# Reading an Interface: A Small Binder on a DUF4625 Protein

## The two chains and the site

The target is a DUF4625 domain-containing protein from Gemmatimonadota, and the chain shown may be only one domain of it.

Target sequence: MSLALICGCAVVLAGCEEERTGGEVVGPLGGPRVAESVLALEVIDGVPVGITDIFVQGEDVHLWVHWEDLDPPHEAEAVWFDPSAEQVGFTVLEIRGRAAEQITVFTLELTQFSETGRWDVELYLDGEFQRSHSFLVVDILPG

The binder is a minibinder of 83 residues.

Starting binder sequence: MSLDRKRALLRRIARAARERGIDVEATVQRLPGSEGLRVTFNDSFFEGLSPEFAAEFLREVARVFGPEIARELAEKIEEARRR

In silico complex, binder last:
Amino acid sequence: MSLALICGCAVVLAGCEEERTGGEVVGPLGGPRVAESVLALEVIDGVPVGITDIFVQGEDVHLWVHWEDLDPPHEAEAVWFDPSAEQVGFTVLEIRGRAAEQITVFTLELTQFSETGRWDVELYLDGEFQRSHSFLVVDILPG
Amino acid sequence: MSLDRKRALLRRIARAARERGIDVEATVQRLPGSEGLRVTFNDSFFEGLSPEFAAEFLREVARVFGPEIARELAEKIEEARRR
């Protein structure tokens, strides 16, 4: 087993719940939701850097997720699929604290042997599918 | 190889750890070109585990992930205890 130094980063964005409801948007607003999620080359101090959906073999793929309307605790999960649609990895993390807005980051480490082609990652909260992202993995050496 | 059984175990571990106030971020990743898996937990997970929880954790890991991974995680628990 390798010990991966994956820092689960929960950045609390207090005050981001300022009403975007200038009209009378009526409905059940109590459900946790993904306000934004992106794939990036890096996450530095909770900020995605190098937002892209194309990666080279050997790079790390970071799924950066901005959650809103949370009522912790929650269990978040990312599940990674290779181009053959085989599940190659997953991360389970606990969303804690009291903040309704939080950031989580899920990381997949590609190697020079990772299959090239279209990959997918699925995001879950408390066992419920939220969304997916597709990304392309290309050769580290130009063919 | 399906990771469904391993995923189910980690969800149970995360729930049990949450009930005990223990932070959990656990990753399982297939090693490309082999049948091996890399299993990691956040550093703080290994700190403060009760002997009972640690024993149950390692037994379940051995059953689902195999004895080699369980041994490696046991070493992490012991390392955390020495700090």

Structures and outcomes here are computed: a structure prediction model's confidence in the interface stands in for binding, and nothing was measured in a lab.

The site centers on a target strand running from V88 to E94. In the starting design, the binder's strand 1 pairs with it backbone to backbone: V24 with E94, A26 with V92, V28 with F90 and R30 with V88. The binder's helix 1 lies nearby, where L3 (just before the helix), K6, R7 and L10 pack against the target's F90, while R7 and R11 form salt bridges with its acidic E75 and E77. At the margins, binder D23 pairs with target R96, and binder R38 with target E109.

Each trial changes the current lead, the best design so far.

## Helix 1 and strand 1

What happens when R20, near the end of the binder's helix 1, becomes glutamate (R20E)?

Predicted affinity is essentially unchanged, and the starting design remains the current lead. Neither R20 nor E20 holds a steady contact with the target, so even a full reversal of charge probably has little to act on here.

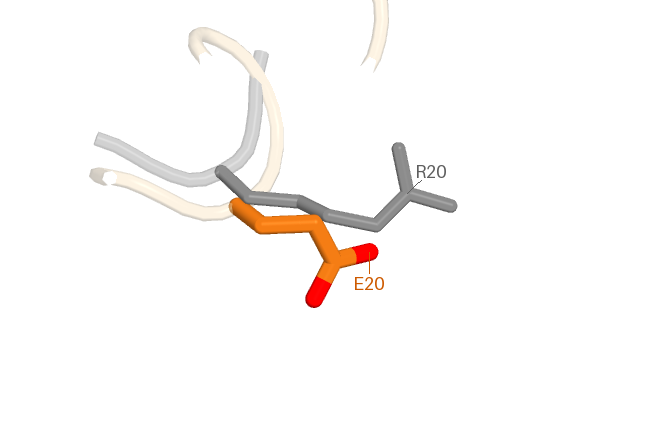
R20E on the binder, with the old side chain gray and the new one orange; no target residue is close enough to be drawn. In every panel, a dashed line is a polar contact in that particular model; the text counts only contacts that most of the models share.

What does A26V do in the middle of the binder's strand 1?

Predicted affinity is higher, and V26 is carried forward in the current lead. The backbone pairing with the target's V92 is the same before and after. What changes is the side chain, and a likely reason for the gain is that valine offers more nonpolar surface beside a nonpolar neighbor.

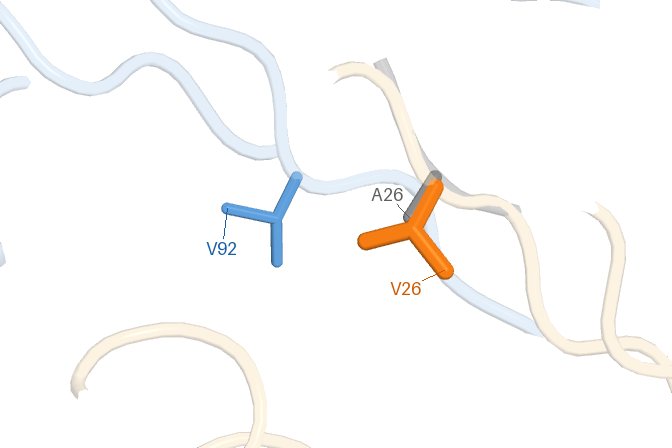
A26V on the binder, with the target's V92.

K6 sits early in helix 1, against the target's F90. Does leucine serve as well there (K6L)?

Predicted affinity is much lower, so K6 stays. L6 still packs against F90, and binder L3 even picks up packing on V88, but the hydrogen bond from binder D4 to target Q87 disappears. Grease alone evidently doesn't replace lysine; the loss of its positive charge, at a site rich in glutamates, may be the reason.

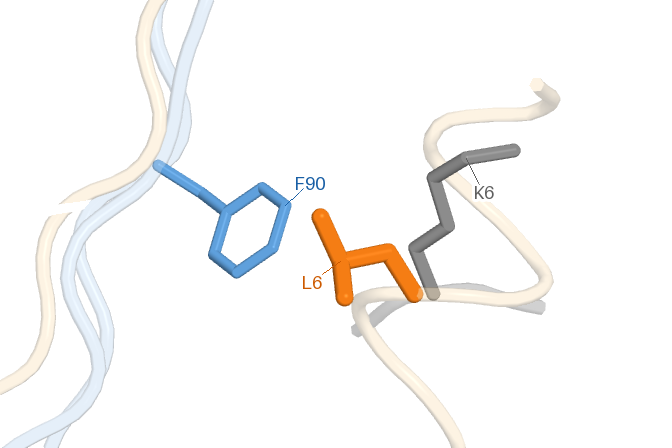
K6L on the binder, with the target's F90.

## A loop and strand 2

G48 lies in a binder loop away from the target. What does a single added methyl group do (G48A)?

Predicted affinity is much lower, and G48 is kept. It had no steady target contact to lose, and the model no longer settles on a trustworthy placement for the variant. Perhaps the loop needs glycine's small size and flexibility, which would make this a problem of the binder's own shape.

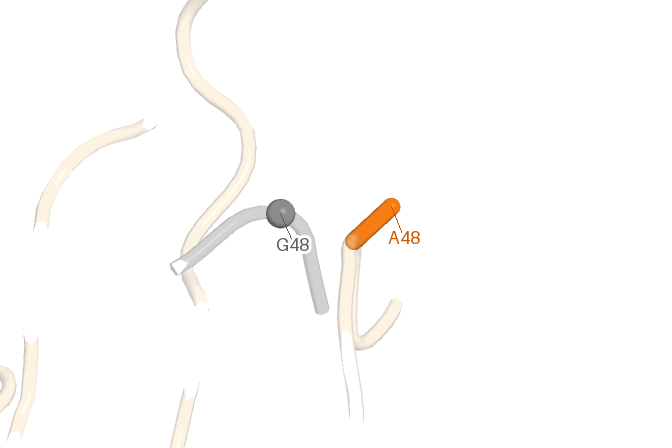
G48A on the binder, laid onto the earlier design's pose; no target residue is close enough to be drawn.

How about T40S, a small trim in the binder's strand 2?

Again predicted affinity is much lower, and the current lead keeps T40. The threonine makes no steady contact with the target, and the variant has no reliable pose to compare. The contacts therefore don't explain the result.

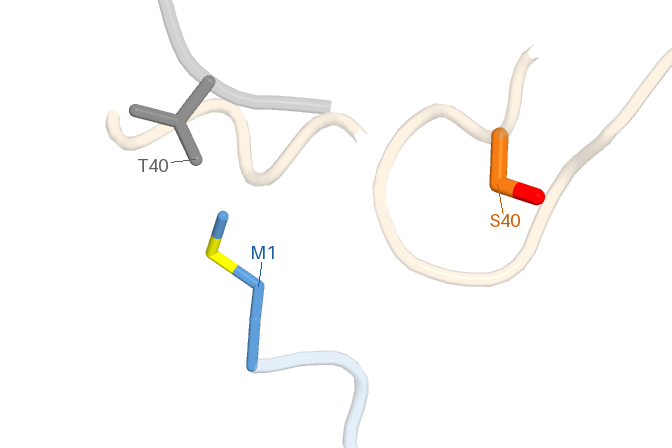
T40S on the binder, laid onto the earlier design's pose, with the target's M1.

## Helix 1, its neighboring loop and strand 2

Two substitutions come together: R11I in helix 1 and F41Y in strand 2. What is their joint effect?

Predicted affinity is much lower, and neither is kept. R11 had packed on the target's E77 and formed a salt bridge with it; I11 packs on V92 instead. The whole pose shifts, with binder R15 gaining packing on E75 and D4 losing its hydrogen bond to Q87. Losing a positive charge opposite E77 probably hurts, but F41Y, at a position without steady target contact, could share the blame.

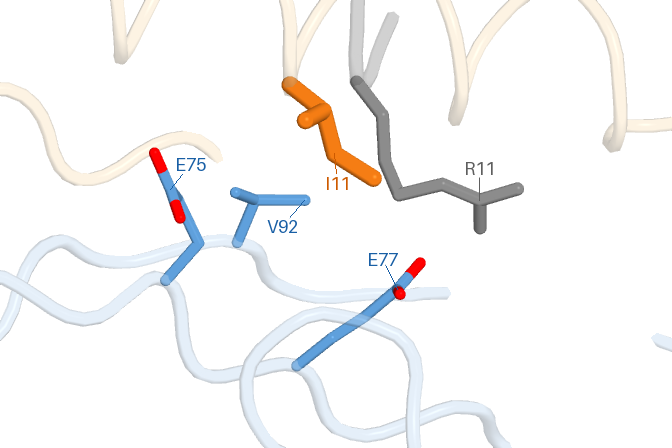
R11I on the binder, with the target's E75, E77 and V92.

R20E returns, now joined by D23S in the loop between helix 1 and strand 1. D23 is the binder's partner for target R96. Can the pair of changes pay off?

Predicted affinity is higher, and both E20 and S23 join V26 in the current lead. On paper this is surprising: the salt bridge from D23 to R96 is gone, and S23 makes only slight contact with that arginine. Binder R15 does gain packing on E75. R20E had made no difference by itself in the starting design, which points toward D23S, but D23S is never tested alone, and the contacts don't settle the matter.

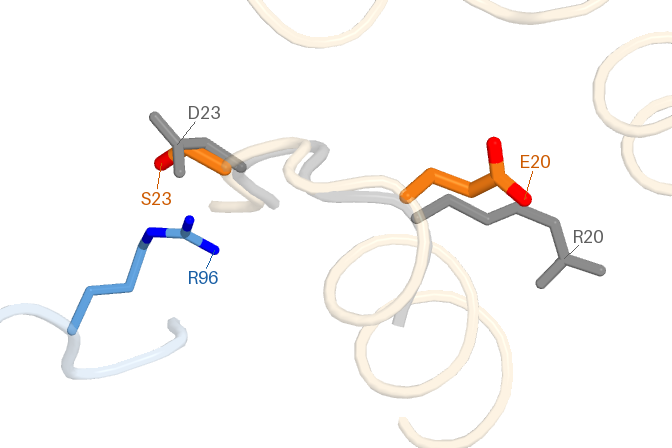
D23S and R20E on the binder, with the target's R96.

K6L comes back as well, this time with V39I in strand 2. Does the new background rescue it?

It doesn't: predicted affinity is much lower, and K6 and V39 both stay. L6 packs on the target's F90 as lysine did, and V39 has no steady target contact in either form. Elsewhere, R11 gains a salt bridge with E75 and Q29 gains packing on E109, yet M1 loses its backbone hydrogen bond to E86 and R15 its packing on E75. The result matches that of K6L alone, though any part played by V39I is unknown.

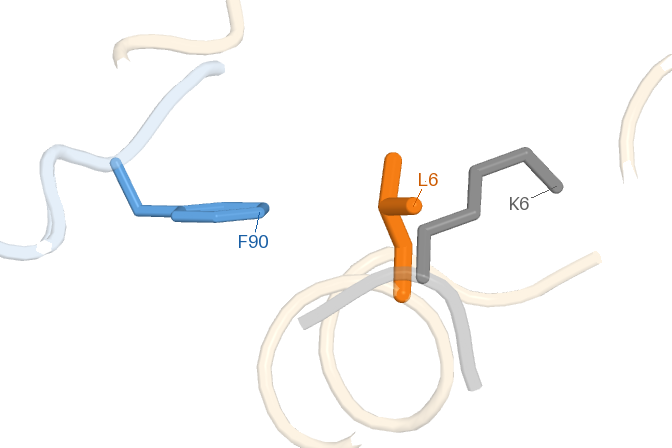
K6L on the binder, with the old binder laid onto the new pose and the target's F90 shown.

## The I22 loop and the start of helix 1

I22 sits in the loop just before strand 1. Does swapping it for its isomer, leucine, matter (I22L)?

Hardly: predicted affinity is about the same, and I22 is retained. The isoleucine brushes the target's E94 and R96, and L22 brushes only E94. Two nonpolar side chains of equal size making such light contact would be expected to behave alike.

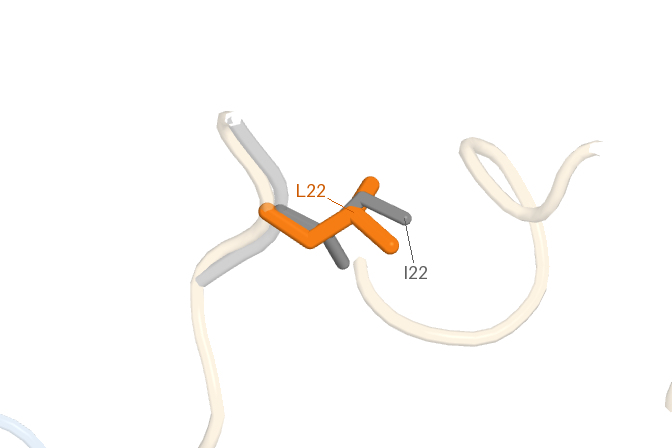
I22L on the binder; no target residue is close enough to be drawn.

What if K6L is paired with F41L, in strand 2?

Predicted affinity is much lower, and the current lead stands. K6 had packed on the target's F90, while F41 had no steady target contact. The variant yields no pose firm enough to read, so its new contacts can't be compared. K6L has already failed alone, but how much F41L adds can't be told.

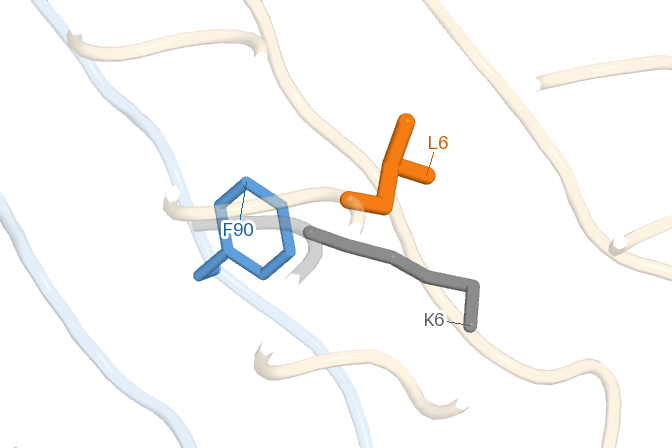
K6L on the binder, with the target's F90.

Would an aromatic ring suit position 6 better? K6F is tried together with Q29S, in strand 1.

Predicted affinity is much lower, so K6 and Q29 remain. Once more the model offers no dependable pose. Before the change, K6 packed on the target's F90, while Q29 packed on L108 and its side chain hydrogen-bonded to the backbone of E109. Serine is shorter and may not reach that far, but the two substitutions can't be separated.

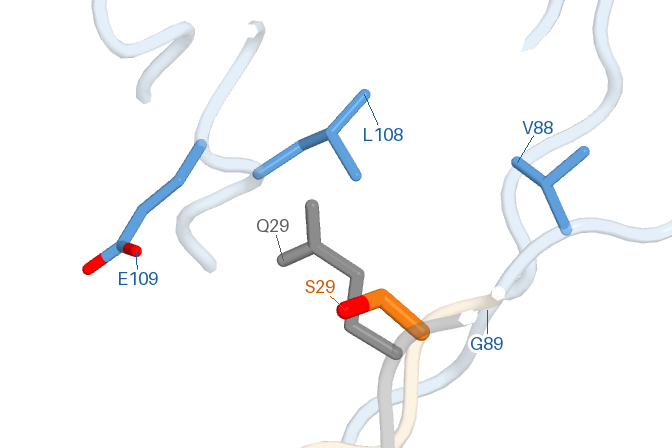
Q29S on the binder, with the target's V88, G89, L108 and E109.

Back at position 22, what does a long, charged side chain do (I22R)?

Predicted affinity is lower, and I22 stays. R22 still only grazes the target's E94 and R96, although the neighboring G21 gains a backbone hydrogen bond to R96. A likely cost is placing one positive charge near another, a problem that leucine didn't have.

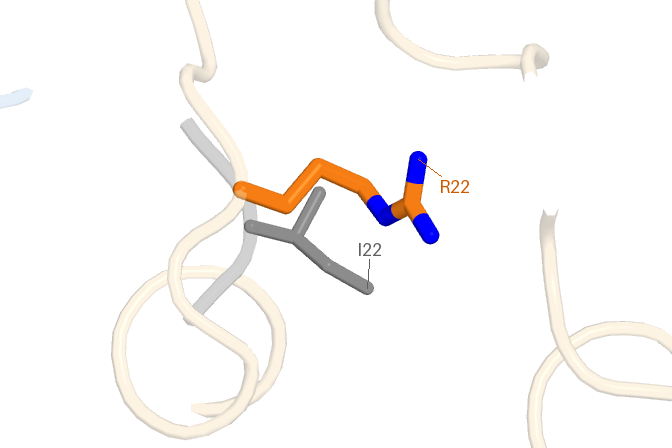
I22R on the binder; no target residue is close enough to be drawn.

## Strand 1, helix 1 and helix 3

T27S in strand 1 is combined with F41L in strand 2. How does this pair fare?

Predicted affinity is much lower, and neither change is adopted. S27 keeps the hydrogen bond to the target's T91 and adds packing on it, so the direct contacts at position 27 look sound. F41 and L41 both lack steady target contact, and binder R15 loses its packing on E75. These contacts don't account for so large a drop, and neither substitution can be singled out.

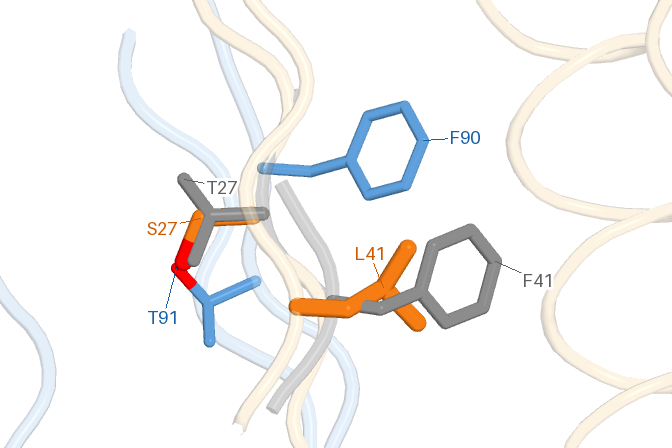
T27S and F41L on the binder, with the target's F90 and T91.

E25R reverses a charge in strand 1, while P32A trims the loop that follows. What is the result?

Predicted affinity is about the same, and the current lead keeps E25 and P32. R25 still packs on the target's L93, and its side chain adds a hydrogen bond to the backbone of V105. Position 32 trades packing on T111 for packing on F113. Contact is largely preserved, which fits the flat outcome, though opposing effects could also cancel.

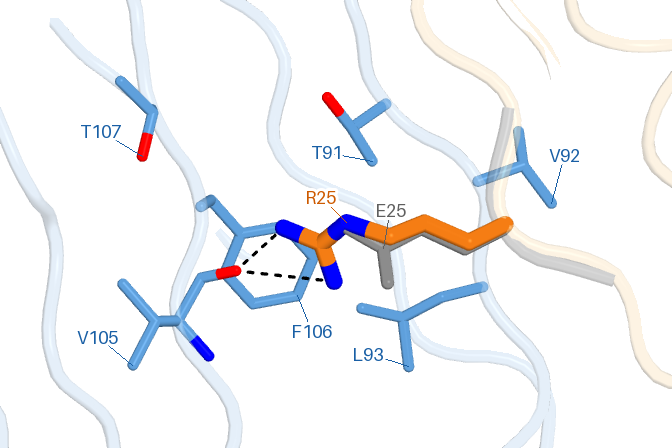
E25R on the binder, with the target's T91, V92, L93, V105, F106 and T107.

Now K6Y in helix 1 is joined by V24H in strand 1. Does tyrosine's ring, with its hydroxyl, work against F90?

Predicted affinity is much lower, and both original residues stay. Y6 makes only faint contact with the target's F90. H24 keeps the backbone pairing with E94 and packs on L93 and E94, but M1 loses its backbone hydrogen bond to E86, and R15 loses both its packing on E75 and its salt bridge there. Like leucine and phenylalanine, tyrosine lacks lysine's positive charge, but V24H may contribute too.

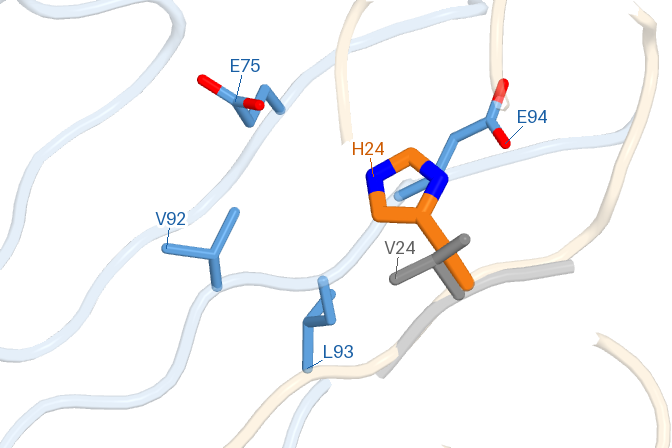
V24H on the binder, with the target's E75, V92, L93 and E94.

I69 lies in helix 3, without steady target contact. Can it become arginine (I69R)?

Predicted affinity is much lower, and I69 is kept. R69 doesn't make steady contact with the target either, yet the interface changes at a distance: K6 loses its packing on F90, R15 its packing on E75, and M1 its hydrogen bond to E86. Binder R30 gains a salt bridge with E86. A charge may disturb the binder's own packing where a nonpolar side chain had fitted.

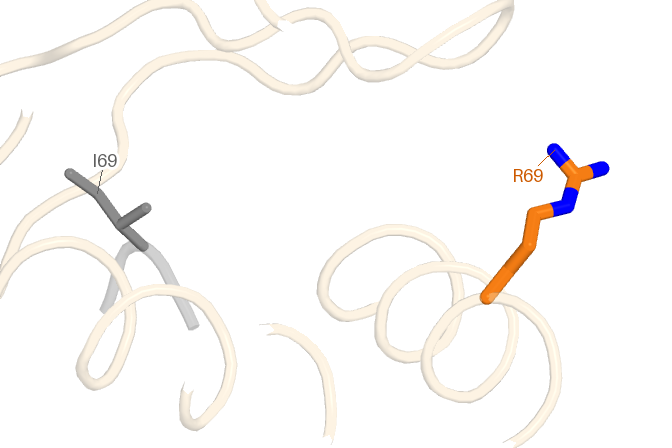
I69R on the binder, with the old binder laid onto the new pose; no target residue is close enough to be drawn.

## The resulting complex

The overall best is the starting design with A26V, R20E and D23S. Its predicted affinity is much higher than that of the start.

Final binder sequence: MSLDRKRALLRRIARAAREEGISVEVTVQRLPGSEGLRVTFNDSFFEGLSPEFAAEFLREVARVFGPEIARELAEKIEEARRR

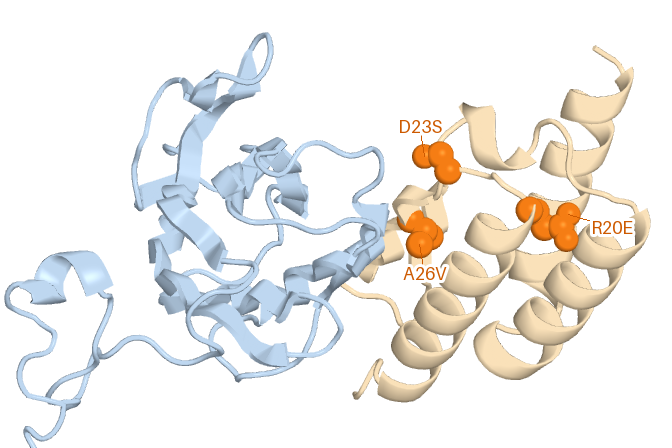
The whole final complex, with the target pale blue, the binder pale orange and the side chains that differ from the start as orange spheres.

## What this target wants from a binder

The predictions favor a binder strand that pairs with the target's V88, F90, V92 and E94 through its backbone, using positions 24, 26, 28 and 30. At position 26, valine is preferred to alanine, and in the final model it packs on V92.

On helix 1, position 6 favors lysine against F90. Leucine fails alone, and leucine, phenylalanine and tyrosine all fail in combinations. R7, R11, R15 and R18 set positive charges against the target's E75, E77 and E94; the one trial that removes such a charge, at R11, does badly, but with F41Y alongside.

Position 22 accepts isoleucine or leucine and is worse with arginine. Position 23 can give up its salt bridge to R96 when S23 comes with E20. Position 25 appears to tolerate either charge, judged only alongside P32A.

Finally, avoid treating residues far from the target as free to change. G48A, T40S and I69R each lower predicted affinity sharply without touching a steady contact of their own. F41 also deserves caution, although it is never tested alone.